# A nanobody against a PaaX-like repressor domain

Burying a carboxylate costs it its water, and a binder has to offer something in return. That was the problem posed by this site on the central Cas2-like domain of a bacterial PaaX-like transcriptional repressor, where an acidic helix lay near a second helix bearing aromatic and aliphatic side chains. Nothing was measured at the bench: all structures and effects on binding came from a model.

Target sequence: MTLRLTKSGERKVFEIYVNDLKINKPKEWDKNWRILIFDIPVKLNSARTALRRKVKDLGFYQFQGSVWFYPYPCEDEILTIAEFFKVSEYIEVITANKILHEEELRKYFKL

Starting nanobody: QVKLEESGGGLVQAGGSLRLSCAASGRTSSIYIVGWFRQTPGKERELVAAIYRRSGSAHYADSVKGRFTISRDNAKSTVYLQMNSLKPEDTAVYYCAAKRRRVMSLYWGPGTQVTVSS

Structure prediction before any mutation:
């Protein structure tokens, strides 16, 4: 038997994940970078502002307004945030093993 | 479809421990968050703990922090809730729930009873 919460109850669960979301920091860095990029339409500016504030609070390095770096696996956490703000179609997370400004970012993240 | 099945519930004395398991079967590849909820009669389900399958990031309700630990074994498609220092107020039906990418609703298991006697 499958029990389902109401849509209101499911939204409350989702809000808890976003409000208290923390990203696990592995003891060993895999030497990859996660780059969040987005292009959110002006009509969704409040969602864009909320996304930026949340990723800043999570400790992402801001390269540009819509380009943010992080060293640890976080794609699913970012997806959770983007789905909550209904902007998941406007974001991407790229995993890269080399970036131009690696020395600066390693210093920032103390790696 | 995704099927969830909880196990490990039962009767335990206050101060004791239990370990709940949630085994997922079916199309599990898109499941990325698994959580434990609990419910007492007449009350809404409350989130107890949740874990991201890939990263291991975890969240806990304040009432269980320091006593409960959520973990996963991705090879077995199974998530565990280690419950230590159990209290009578932890008595509830515990449900496993899974979130798939791009699906807003949750998949639920049938639940397992945990009873903590004083």

Numbering runs sequentially along each chain, not by an antibody scheme. Initially, the binder's Tyr32, Tyr52, Arg54 and Arg101 faced the target's acidic helix, which carried Asp76, Glu77, Thr80 and Glu83. The binder's Ile33, Ala50 and Met104 lay against target Tyr17 or Phe14 on the other helix. Each trial altered the reference, the best binder so far, beginning with this one.

## The CDR loops over the two helices

Trial 1 changed tyrosine 52 to arginine, arginine 54 to proline, serine 105 to asparagine and leucine 106 to isoleucine. With these present, the predicted hold loosened greatly. No reliable pose emerged. The CDR3 positions had scarcely touched the target, so the likelier costs were in CDR2: the ring lying on target Asp76, Glu77 and Thr80, and the salt bridge to Asp76.

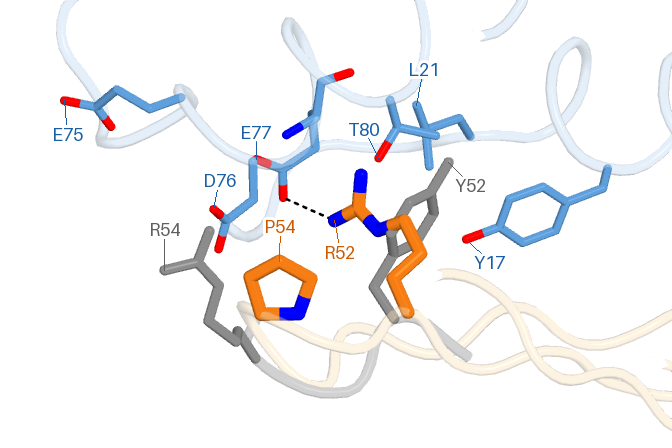
Tyrosine 52 to arginine and arginine 54 to proline near target Asp76, Glu77 and Thr80, with old side chains gray, new ones orange and target residues blue. These views use one predicted model apiece and draw its polar contacts as dashes; some don't hold up in repeat predictions, and the text doesn't count them.

With tyrosine 52 to phenylalanine, in trial 2, the modelled hold was essentially unchanged. The hydrogen bond to target Thr80 disappeared, but the ring kept its packing and also reached Tyr17 and Leu21. The hydroxyl seemed dispensable, though the reference stayed as it was.

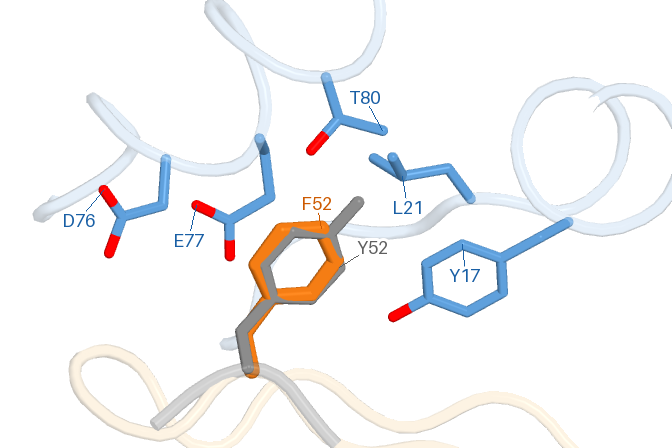
Tyrosine 52 to phenylalanine among target Tyr17, Leu21, Asp76, Glu77 and Thr80.

Trial 3 paired arginine 54 to serine with leucine 106 to methionine, and was predicted to bind worse than the reference. Methionine gained packing on target Val13 and Tyr17, but position 54 traded its salt bridge with Asp76 for a backbone hydrogen bond, and binder Tyr52 lost its bond to Thr80. The extra packing apparently did not cover the polar losses.

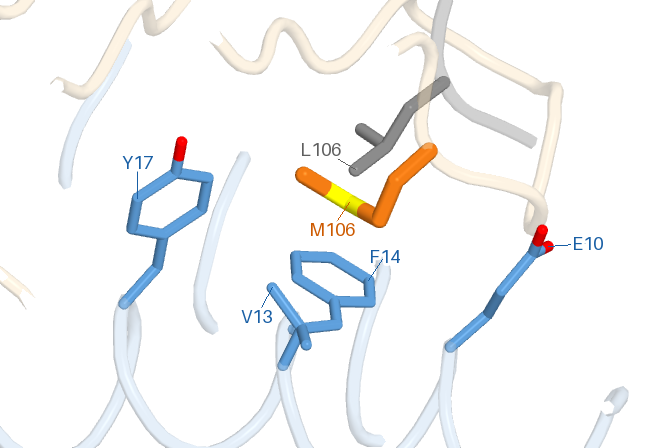
Leucine 106 to methionine beside target Val13, Phe14 and Tyr17.

Trial 4 introduced tyrosine 32 to phenylalanine and arginine 101 to serine, and the expected grip weakened sharply. The complex could not be placed with confidence. The CDR1 hydroxyl had bonded to target Thr80 and Glu83, while the CDR3 arginine had paired with Asp76 and leaned on Leu79. Either loss could have been responsible.

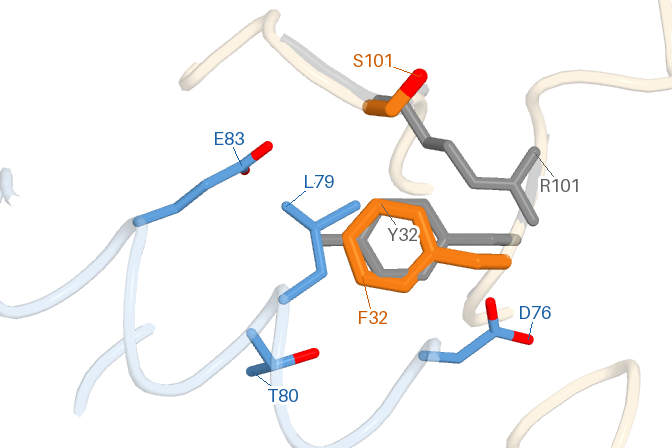
Tyrosine 32 to phenylalanine and arginine 101 to serine near target Asp76, Leu79, Thr80 and Glu83.

With isoleucine 33 to proline, serine 57 to glycine, histidine 59 to proline and arginine 102 to tyrosine, the computed hold in trial 5 was far looser. No dependable pose was found. The original residues had touched target Tyr17, Glu77, Asp20 and Glu83, respectively. Proline lacks a backbone NH and glycine adds flexibility, so the binder's own shape may also have suffered.

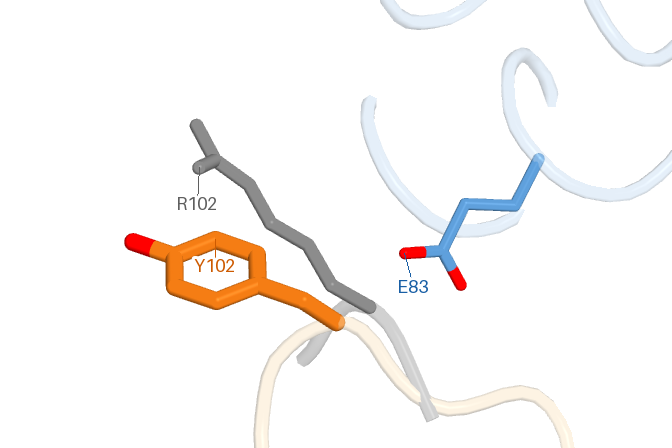
Arginine 102 to tyrosine near target Glu83, with the variant laid onto the reference pose.

Trial 6, alanine 50 to isoleucine with tyrosine 52 to asparagine, was predicted to bind far worse. Its placement was uncertain. A branched side chain may have crowded target Tyr17, where alanine had fitted, and asparagine could hardly cover the surface that the ring had.

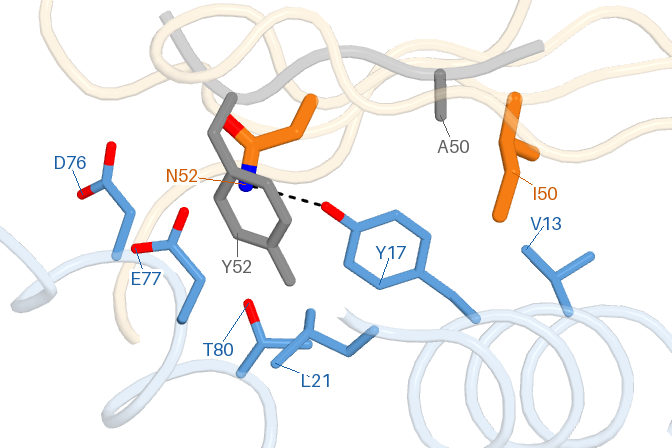
Alanine 50 to isoleucine and tyrosine 52 to asparagine near target Tyr17, Asp76, Glu77 and Thr80.

Given serine 57 to threonine, in trial 7, the predicted grip stayed about level. Threonine kept the hydrogen bonds to target Glu77 and the Asn24 backbone, while giving up contacts with Lys22 and Ile23. Those loop contacts seemed to count for little, and the reference was retained.

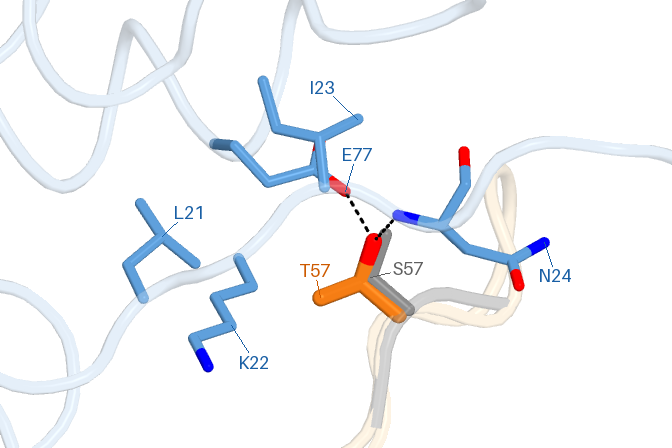
Serine 57 to threonine beside target Lys22, Ile23, Asn24 and Glu77.

## CDR1 and CDR2 around target Asp76 and Glu77

With tyrosine 32 to histidine, in trial 8, the modelled hold tightened. The shorter ring no longer bonded to target Thr80 or Glu83, but it now hydrogen-bonded to Asp76 as well as packing on it. An imidazole can both cover a carboxylate and donate to it, which may explain the gain. Binder Ser55 also settled against target Pro73, and this variant became the reference.

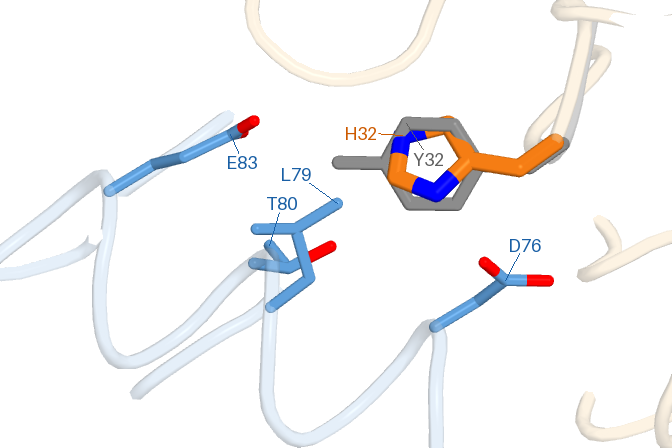
Tyrosine 32 to histidine beside target Asp76, Thr80 and Glu83.

Trial 9 combined arginine 54 to proline with tyrosine 107 to lysine, and by prediction bound far worse than the new reference. It yielded no trustworthy pose. Tyr107 had only grazed target Thr2, whereas Arg54 had bridged Glu75 and Asp76, so suspicion fell mainly on the lost charge and the stiffened loop.

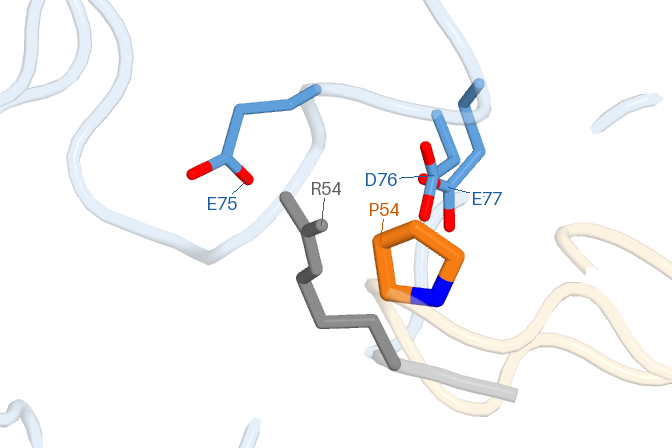
Arginine 54 to proline near target Glu75, Asp76 and Glu77, with the variant laid onto the reference pose.

Trial 10 brought together histidine 32 to tyrosine, tyrosine 52 to phenylalanine, serine 57 to threonine and arginine 102 to glycine, and the expected hold remained much the same. The pose shifted: Tyr32 bonded to target Glu83, position 102 let go of it, and packing on Leu3, Phe14 and Tyr17 thinned. Phe52 and Thr57 preserved most of their predecessors' contacts. The contacts did not explain the even balance, and nothing was carried forward.

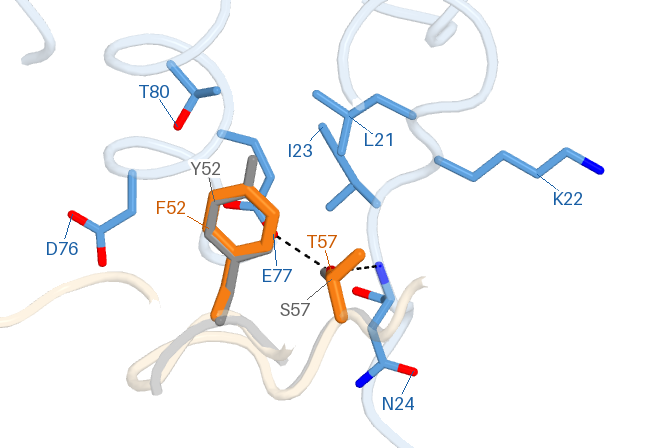
Tyrosine 52 to phenylalanine and serine 57 to threonine near target Asn24, Asp76, Glu77 and Thr80.

With serine 55 to aspartate and serine 57 to leucine, in trial 11, the computed hold loosened severely. No convincing pose remained. Both serines had hydrogen-bonded to target Glu77. Aspartate would be expected to repel that carboxylate, and leucine could offer it no polar partner.

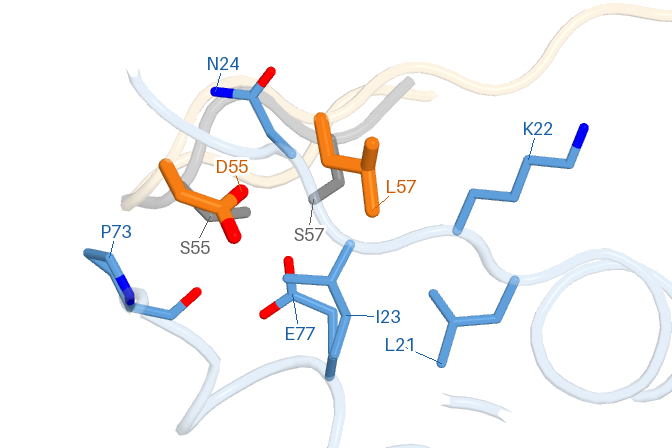
Serine 55 to aspartate and serine 57 to leucine near target Asn24, Pro73 and Glu77, with the variant laid onto the reference pose.

In trial 12, tyrosine 52 to isoleucine plus leucine 106 to arginine gave far poorer predicted binding. The model could not settle on an arrangement. Isoleucine was hydrophobic but lacked the flat face that had spanned target Leu21 and the acidic helix. The arginine, at a position that had made only glancing contact, may have contributed too.

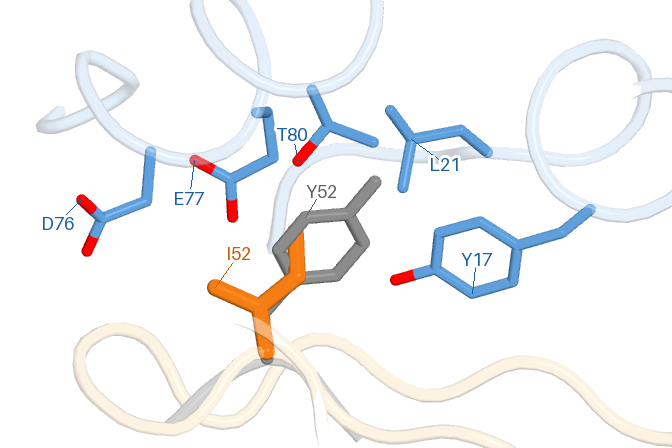
Tyrosine 52 to isoleucine among target Leu21, Asp76, Glu77 and Thr80.

## Positions facing target Tyr17 and the acidic helix

Trial 13 changed alanine 50 to serine, tyrosine 52 to phenylalanine, serine 57 to histidine and serine 105 to tryptophan. With these in place, the predicted grip tightened. Ser50 added a hydrogen bond to its packing on target Tyr17, and Phe52 stayed on Asp76 and Glu77. His57 kept a bond to Glu77 while packing on Pro73, and Trp105 reached Arg4. Binder His32 also gained contacts with target Leu79 and Thr80. This trial could not apportion the credit, and all four substitutions entered the reference.

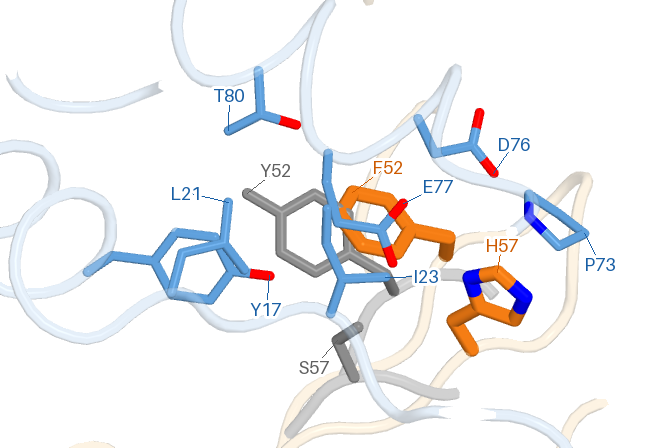
Tyrosine 52 to phenylalanine and serine 57 to histidine near target Pro73, Asp76 and Glu77.

With serine 50 to alanine alone, in trial 14, the modelled hold became far weaker. Alanine still packed on target Tyr17 but could not hydrogen-bond to it, and new packing by binder His59 and Met104 did not compensate. This isolated the serine hydroxyl as important, at least in this background, since earlier references had managed with alanine.

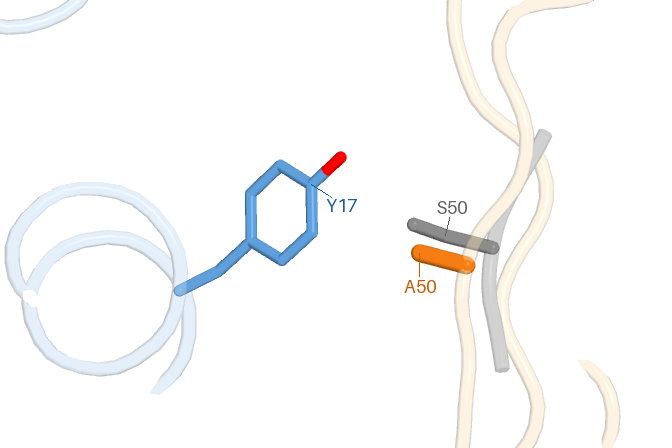
Serine 50 to alanine beside target Tyr17.

Trial 15 made histidine 32 to leucine, serine 50 to alanine, histidine 57 to threonine and tryptophan 105 to serine, and was computed to bind far worse. In a shifted pose, Leu32 retained only packing on target Asp76, positions 50 and 57 had no stable contact, and Ser105 merely brushed Glu10. Since removing the hydroxyl at 50 had been so costly alone, the others could not be judged.

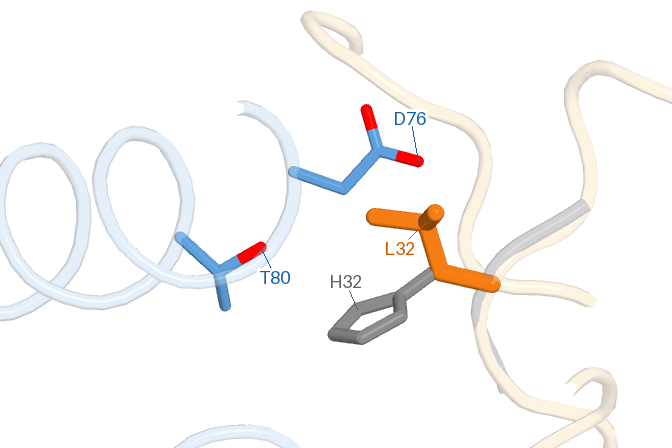
Histidine 32 to leucine near target Asp76 and Thr80, with the old binder laid onto the new pose.

Once histidine 32 to phenylalanine and tryptophan 105 to serine were introduced, in trial 16, the expected hold tightened. Phe32 gave up the imidazole's hydrogen bonds and packed across target Asp76, Leu79 and Thr80, while Ser105 relinquished Arg4. Binder His59 gained bonds to target Glu77 and the Lys22 backbone. Neither substitution was isolated, but both were kept. Phe32 had also appeared in trial 4, so that loss may have reflected the missing Arg101 or the different CDR2.

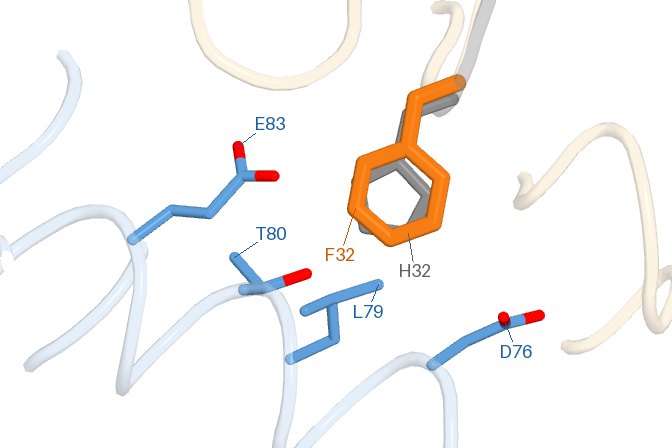
Histidine 32 to phenylalanine beside target Asp76, Leu79 and Thr80.

## What the site asked of a binder

The trial 16 variant was the best overall, with a confidently modelled interface and far better predicted binding than the start. It differed by Phe32, Ser50, Phe52 and His57.

Final nanobody: QVKLEESGGGLVQAGGSLRLSCAASGRTSSIFIVGWFRQTPGKERELVASIFRRSGHAHYADSVKGRFTISRDNAKSTVYLQMNSLKPEDTAVYYCAAKRRRVMSLYWGPGTQVTVSS

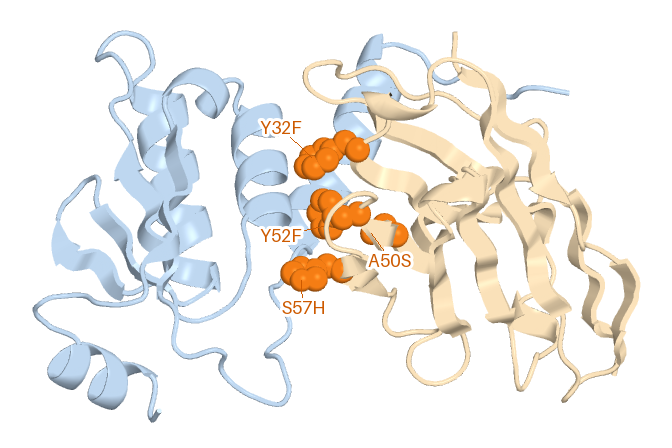
The final complex, with the target pale blue, the binder pale orange and side chains that differ from the start as orange spheres.

The predictions favored aromatic rings at binder positions 32 and 52, lying over the target helix from Asp76 to Thr80, with no need for a hydroxyl on either. Around them, they favored partners for the acids: Arg54 for target Glu75 and Asp76, Lys99 and Arg101 for Glu83, and donors such as His57 and His59 for Glu77. On the other helix, the best-supported preference was a small hydroxyl at binder position 50 for target Tyr17, amid packing from binder Ile33, Phe37, Leu47 and Met104. A large side chain at 105 was unnecessary.

The predictions disfavored losing the ring at 52, removing Arg54 or Arg101, putting prolines in the contact loops, and presenting acidic or aliphatic side chains to target Glu77. Those warnings all came from combined substitutions, so they were less certain than the cost of removing the Ser50 hydroxyl.